# Minibinder mutations against an Mrr domain-containing protein

The target was the restriction endonuclease type IV Mrr domain-containing protein from Thermoprotei.

Target sequence: MVWTWTARKIAKLIRENGVLGKIASLYVASGHAVTLNVKVGEHRVDIVASKDNVKYAIKTHLTSNPVTPKEVEEIANASSKFNAKPTLLIYGSAKIPEETLSKAKELGVKLKRVRKITLTPH

Starting minibinder: MFEELFEALRGLGREAIEIAIAFIYLAEEMFDGGEELEEDEEDREMEREIREFIRFLEEAIRRILRQ

A model of the two together, with the target as the first chain:
């Protein structure tokens, strides 16, 4: 088993790559190989994760703006170019409007959230 | 398997402990974030594997802090 490699990879990702590194480390901890900032034709994918011959194309939503159907369409299109499963990962508390949920279901895009925890000031 | 993780963390020292703790908090942010969205079996497996890794991290950290 390669837990030593996993721990070293996670440390490097968290230290060197900001929020994308943090998100990628979750995939590493669950057994994925990851690559950051992948160009697929005219598209960019923030993280490609692979495990057991399955590829996942991950795009992140990092702002507080509501998540849009266009973002869902973009990752669906990008992932189809290299036979990857699309995921749109929302980092934080941005709203997911009903139209965005419907588009994700229509296109088979997985929606995931990492809830950013912040200490509440007085 | 655990001994390899323990030795890796011990060799990296205090920074490794801080990073391991940061990872544990990050994982909890993901677990909590999934409550409003439907999860499939792949999501549950991912969470299960991360929880197993966390158990090993916590044990390794506990051992290091006793030395």
């Amino acid at each position: 088993m390669v837990w030593t490699w996993t721990a070293r990879k996670i440390a490097k990702l968290i230290r060197e790559n900001g929020v994308l590194g943090k998100i990628a480390s979750l995939y590493v901890a669950s057994g994925h190989a990851v690559t950051l900032n992948v160009k697929v034709g005219e598209h960019r994918v923030d993280i490609v994760a692979s495990k057991d011959n399955v590829k996942y194309a991950i795009k992140t939503h990092l702002t507080s703006n509501p998540v849009t159907p266009k973002e869902v369409e973009e990752i669906a299109n990008a992932s189809s170019k290299f036979n990857a499963k699309p995921t749109l990962l929302i980092y934080g508390s941005a709203k997911i409007p009903e139209e965005t949920l419907s588009k994700a279901k229509e296109l088979g895009v997985k929606l995931k959230r990492v809830r950013k925890i912040t200490l509440t000031p007085h | 398997m655990f001994e390899e993780l323990f030795e890796a963390l011990r060799g990296l020292g205090r920074e490794a402990i801080e990073i391991a703790i940061a990872f544990i908090y990050l994982a909890e942010e993901m677990f909590d974030g999934g409550e409003e969205l439907e999860e499939d079996e792949e999501d549950r497996e991912m969470e299960r594997e991360i929880r197993e890794f966390i158990r090993f991290l916590e044990e390794a950290i506990r051992r290091i802090l006793r030395q």

All structures and binding outcomes came from computation, not experiment.

## D40->Q, E42->R, E45->K and I50->A

Binder loop residue D40 formed a salt bridge with target K110. In helix 3, E42 paired with target K85 and K110, E45 with target K51, and I50 touched target L26, A29 and S30. The design ranked far worse and was discarded. It could not be placed reliably, but removing acids beside lysines while shrinking a hydrophobic contact was a plausible cause.

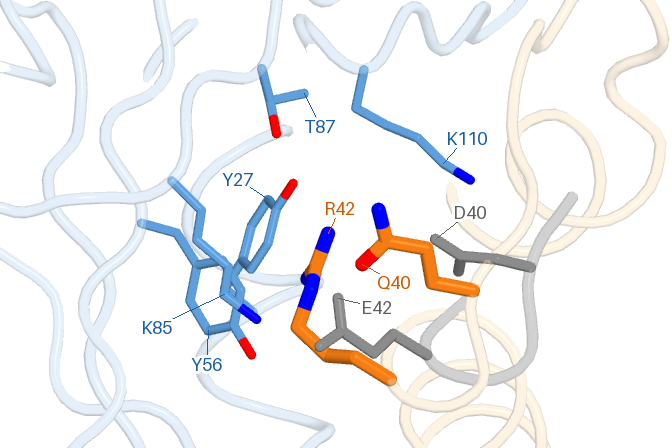
E42->R and D40->Q near target Y56, K85 and K110, with old side chains gray, new ones orange and target residues blue. The close-ups each come from a single predicted structure, whose polar contacts are dashed; some don't hold up in repeat predictions, and the text doesn't count them.

## E29->A and D32->N

In binder helix 2, E29 touched target I117 and shared a backbone hydrogen bond with target R115, which D32 grazed. The modelled interface improved, and this became the parent sequence. A29 still touched target R115, N32 remained peripheral, and binder G33 gained a backbone hydrogen bond to that arginine, suggesting a better local fit.

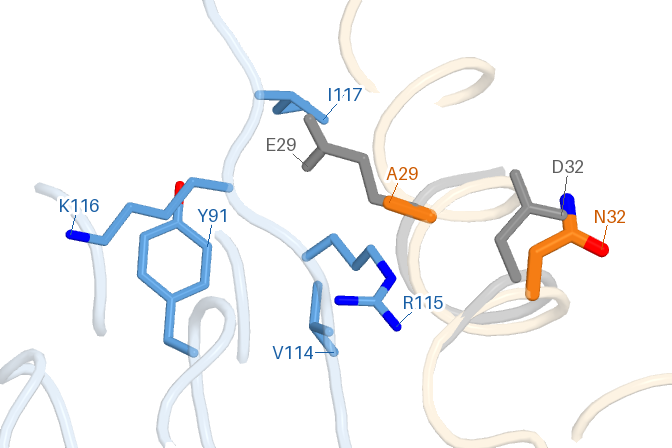
E29->A and D32->N beside target R115, K116 and I117.

## F31->E

Binder F31, in helix 2, had no lasting partner. The ranking hardly moved, and the mutation was not kept. E31 only brushed target R115, yet the pose shifted: binder E18 paired with target R8, while binder I19 left target A11 and I14. Gains and losses may have cancelled.

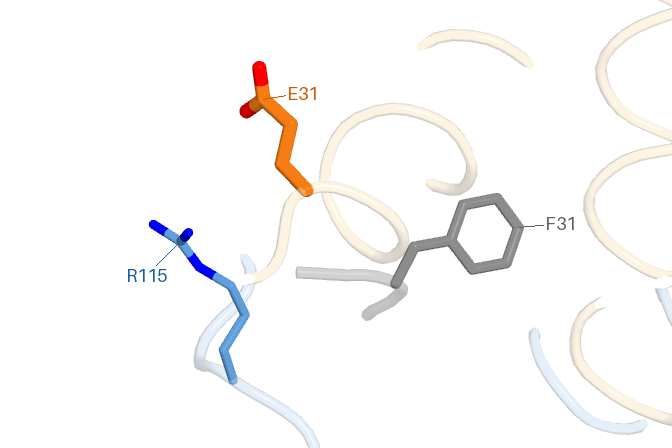
F31->E near target R115, with the old binder overlaid on the new pose.

## I19->M, A22->G, E42->R and D43->T

In binder helix 2, I19 contacted target A11 and I14, and A22 met target L119. In helix 3, E42 and D43 together engaged target K85, K110 and K112. Predicted binding weakened greatly, so the parent sequence stood. No dependable pose emerged; lost charge pairing and a helix-destabilizing glycine were both possible causes.

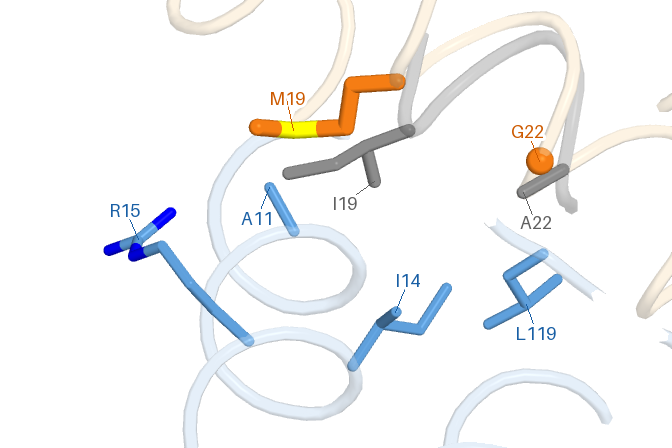
I19->M and A22->G overlaid on the earlier pose, near target A11, I14 and L119.

## F56->I

Binder F56, in helix 3, rested against target W3. The design was comparable by the score and was not adopted. Isoleucine preserved the contact, so an aromatic ring seemed unnecessary.

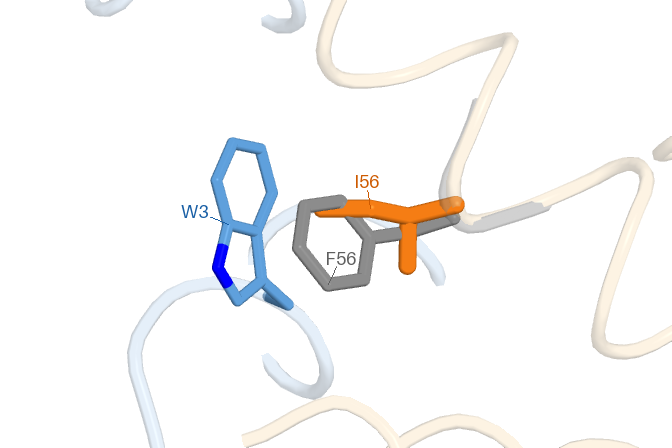
F56->I beside target W3.

## I17->E, E18->N, F31->E and E35->F

Binder I17, E18 and F31 in helix 2, and E35 in the following loop, all lacked steady contacts. The design was predicted to bind more tightly and became the parent sequence.

In a shifted pose, E17 formed a salt bridge with target R15, and N18 hydrogen-bonded to the same arginine. F35 lay against target L26, K112 and V114, while binder I21 replaced I19 against target A11 and I14. Polar pairing and added hydrophobic burial probably helped, though their shares were unresolved; F31->E alone had been neutral.

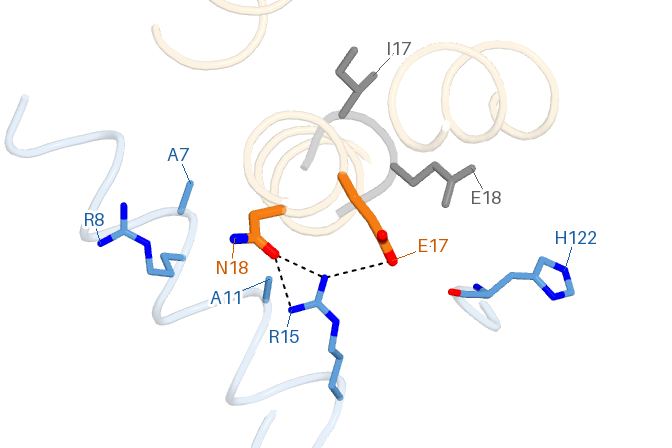
E18->N and I17->E near target R8, A11 and R15, with the old binder overlaid on the new pose.

## I19->Y and I24->V

In binder helix 2, I19 now touched target W3, and I24 touched target L119. Predicted binding was about the same, and neither mutation was retained. Y19 hydrogen-bonded to target T4 and met target A7, while V24 kept the leucine contact, suggesting some freedom in size at both positions.

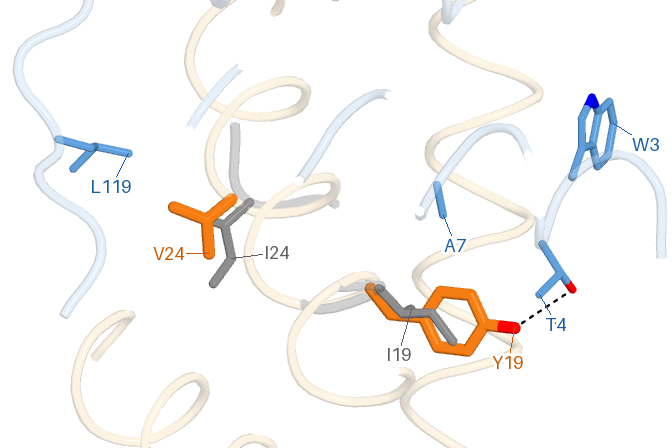
I19->Y and I24->V with target W3, T4, A7 and L119.

## Y25->L

Binder Y25, in helix 2, lay among target I14, K22, L26 and I117, hydrogen-bonding to the K22 backbone. The mutation ranked better and was carried forward. Leucine gave up that bond and target L26 but kept the other contacts. Binder E28 gained contact with target I117 and a hydrogen bond to the target L119 backbone, so the smaller residue may have let the helix settle against this loop.

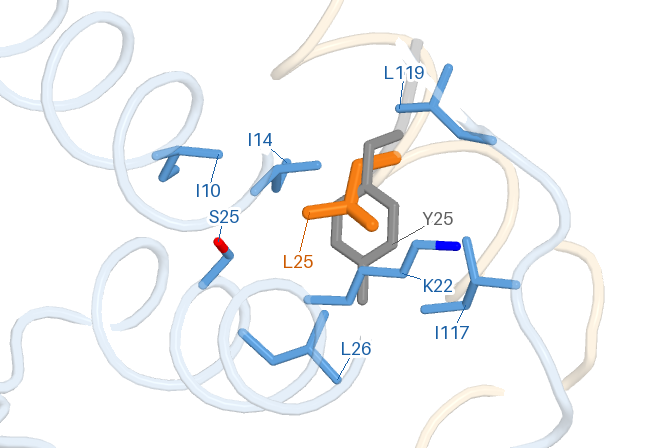
Y25->L among target I14, K22, L26 and I117.

## R14->E, E15->D, L37->V and E42->S

In binder helix 2, R14 sat near the like charge of target R15, and E15 paired with target R8. Loop residue L37 contacted target I96, L111, K112 and R113, while E42 in helix 3 bonded to target Y56 and K85. The modelled interface deteriorated, and the design was dropped. E14, D15 and S42 made little or no contact, and V37 retained only target I96 and R113. Shorter side chains probably cost more than any relief of repulsion returned.

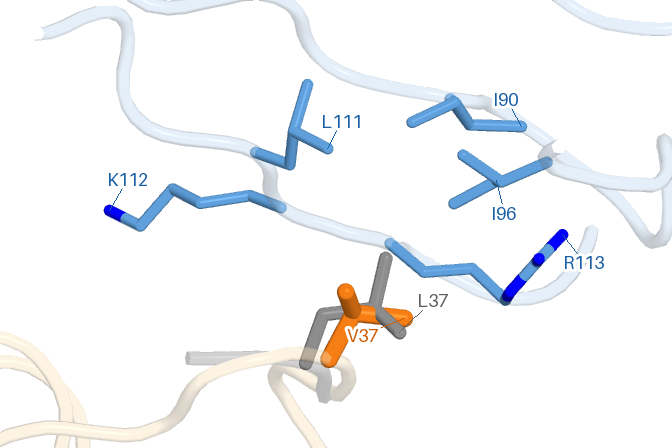
L37->V near target I96, L111, K112 and R113.

## E36->D

Binder loop residue E36 shared a backbone hydrogen bond with target R113 and a salt bridge with target R115. The design ranked level with the parent sequence, which stayed. Aspartate maintained both interactions, so the shorter acid apparently sufficed.

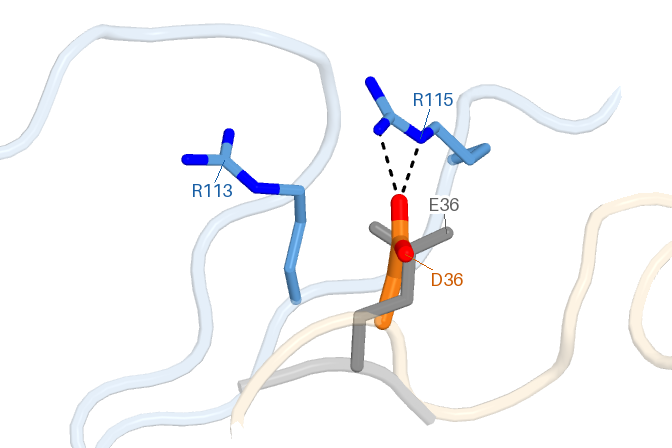
E36->D beside target R113 and R115.

## N18->L

Binder N18, in helix 2, touched target R8 and A11 and hydrogen-bonded to target R15. The mutation was predicted to weaken binding and was rejected. Leucine kept the first two contacts, but its side chain could not accept a hydrogen bond, the likely reason for the decline.

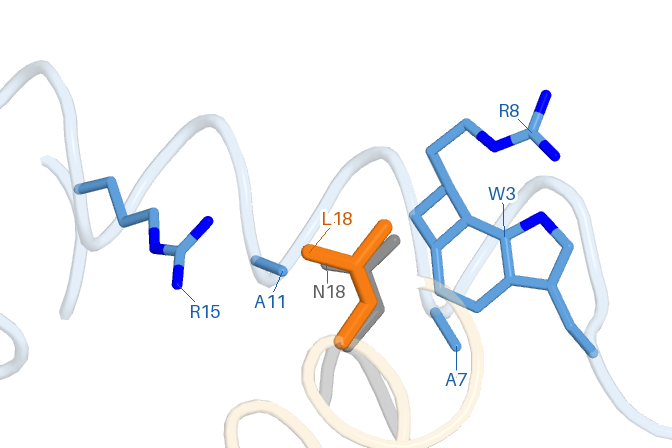
N18->L near target R8, A11 and R15.

## L26->F and E28->A

In binder helix 2, L26 touched target A29, while E28 hydrogen-bonded to target T118 and L119. The design was far inferior by the score and was set aside. A28 lost those bonds. F26 reached target I10, S25, L26 and A29, but binder I50 lost target S30. Crowding by the ring, the missing bonds or both may have been responsible.

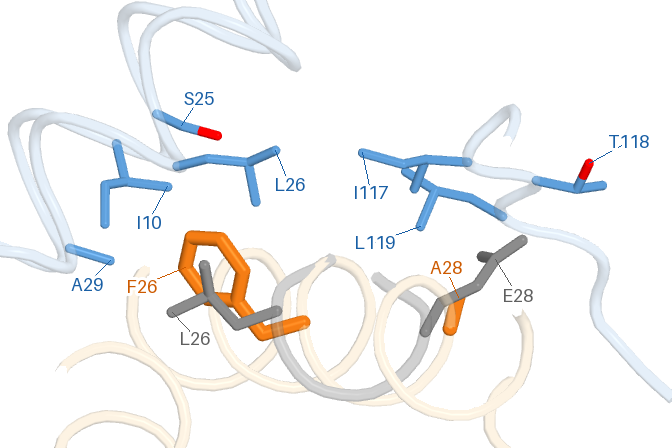
L26->F and E28->A with target I10, L26, A29, T118 and L119.

## A22->V, F35->A, L37->T and E38->S

Binder A22, in helix 2, touched target A7 and I10. Loop residues F35 and L37 covered target L26, I96 and L111 through V114, and E38 hydrogen-bonded to the target L111 backbone. The design ranked worse and was not kept. V22 added target A11, but all three mutated loop residues disengaged, and binder E36 lost its backbone bond to target R113. A loosened loop was the likely cost.

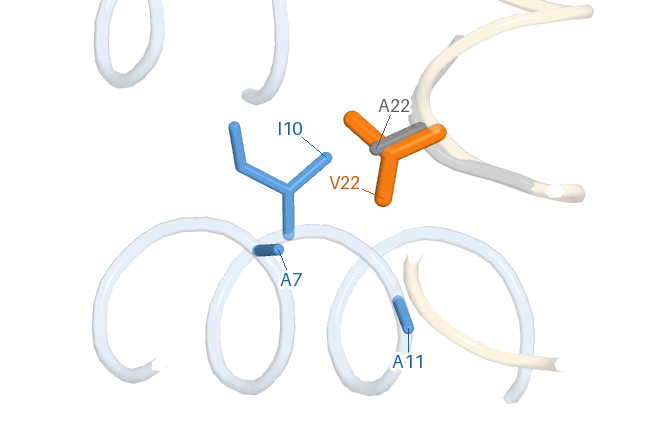
A22->V near target A7, I10 and A11.

## E28->Q and E42->K

Binder E28, in helix 2, bonded to the backbone of target T118 and L119; E42, in helix 3, engaged target Y56 and K85. Predicted binding held steady, and the parent sequence remained. Q28 preserved the backbone bonds. K42 lost the salt bridge but still touched target Y56 and hydrogen-bonded to target H32, while binder E45 paired with target K51. Neither mutated acid appeared indispensable.

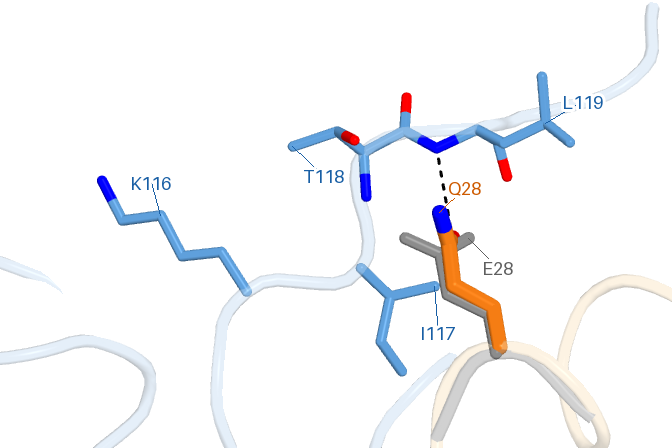
E28->Q beside target I117, T118 and L119.

## R14->K

Binder R14, in helix 2, lay close to target R15. The mutation made no clear difference to the ranking and was left out. Lysine kept a positive charge nearby, presumably preserving any repulsion.

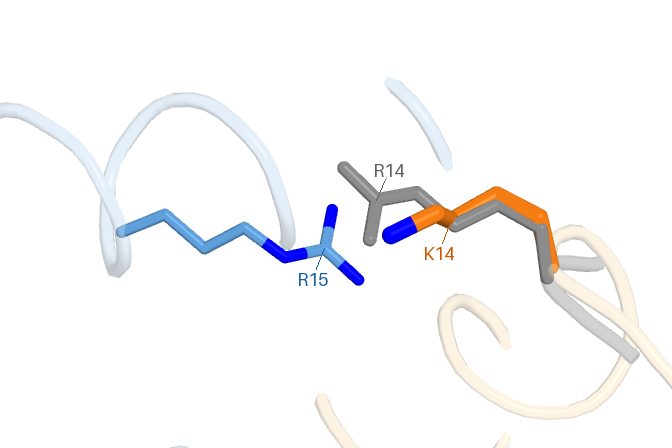
R14->K near target R15.

## E28->R

Binder E28, in helix 2, touched target I117 and hydrogen-bonded to target T118 and L119. The design was about equal by the score and did not replace the parent sequence. Arginine also bonded to the backbone of both residues, suggesting that reach and hydrogen bonding mattered more than charge.

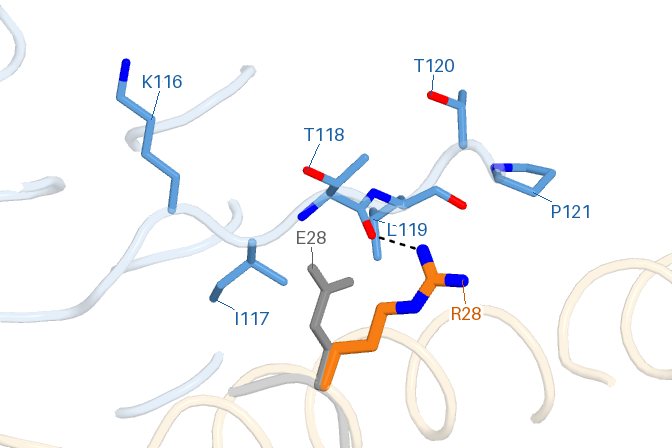
E28->R alongside target I117, T118 and L119.

## E17->K and E28->D

In binder helix 2, E17 paired with target R15, and E28 reached the backbone of target T118 and L119. The design was predicted to bind far more weakly and was discarded. K17 lost the salt bridge and only skimmed target H122; D28 touched target L119 without hydrogen bonding. Either the reversed charge or the shortened reach could have dominated.

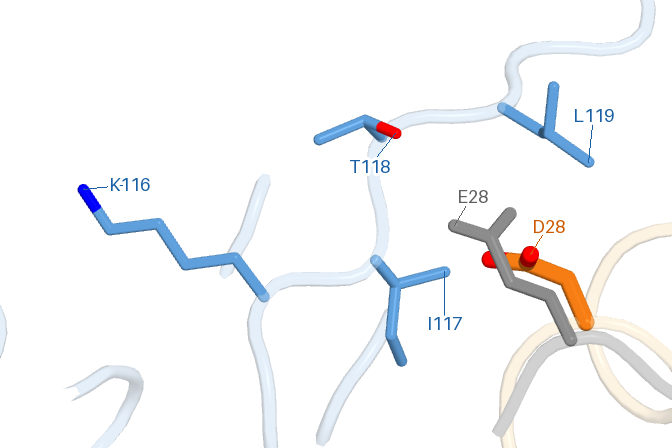
E28->D near target I117, T118 and L119.

## L26->F and E36->Q

Binder L26, in helix 2, met target A29, and loop residue E36 engaged target R113 and R115. The modelled interface deteriorated sharply, and neither mutation was kept. Q36 retained the backbone bond but exchanged its salt bridge for a hydrogen bond. F26 again spread onto target I10, S25 and L26 as binder I50 lost target S30. The repetition implicated the bulky ring, although it was never tested alone.

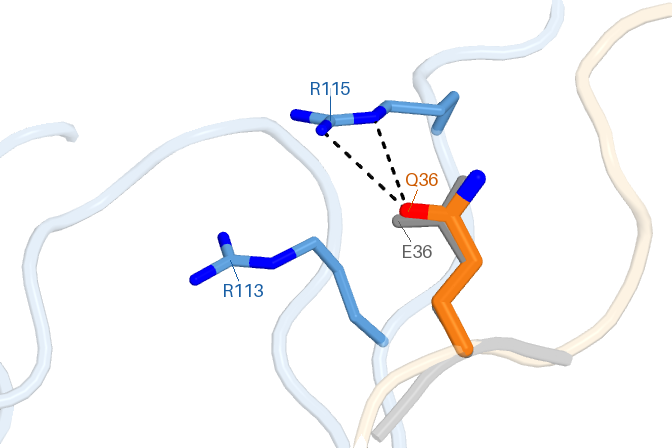
E36->Q beside target R113 and R115.

## The final design and the target's preferences

The best design ranked far better than the start, combining E29->A, D32->N, I17->E, E18->N, F31->E, E35->F and Y25->L.

Final sequence: MFEELFEALRGLGREAENIAIAFILLAEAMENGGFELEEDEEDREMEREIREFIRFLEEAIRRILRQ

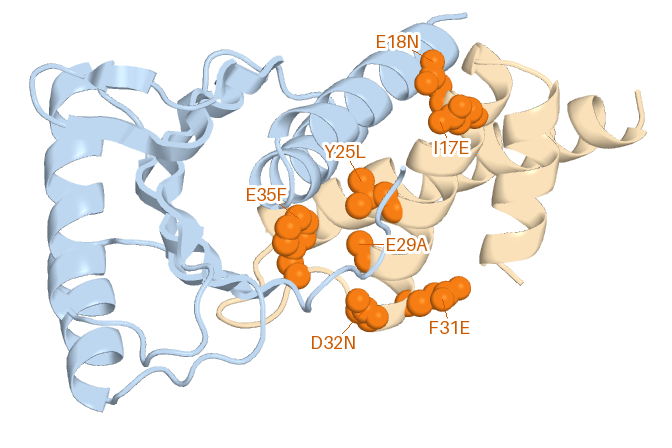
The final complex, with the target pale blue, the binder pale orange and side chains changed from the start as orange spheres.

The predictions favored a hydrophobic binder face: I21 and L25 against target I14, and M46, I50 and F53 along the target helix bearing A29 and S30. Leucine outranked tyrosine at binder position 25 and seemed safer than phenylalanine at 26. The binder loop appeared to need large nonpolar residues at 35 and 37, against the target strand from L111 to V114.

Around that face, the favored binder had an acid at 17 and a hydrogen-bond acceptor at 18 for target R15, plus a long polar residue at 28 for the target T118 and L119 backbone. It also kept acids at 40 and 43 near target K110 and K112, though their individual value was untested. Binder positions 14, 36 and 56 tolerated conservative replacements. The predictions disfavored leucine at 18, and combinations that shortened residue 28, trimmed the loop's hydrophobic side chains or removed several acids facing the target's lysines.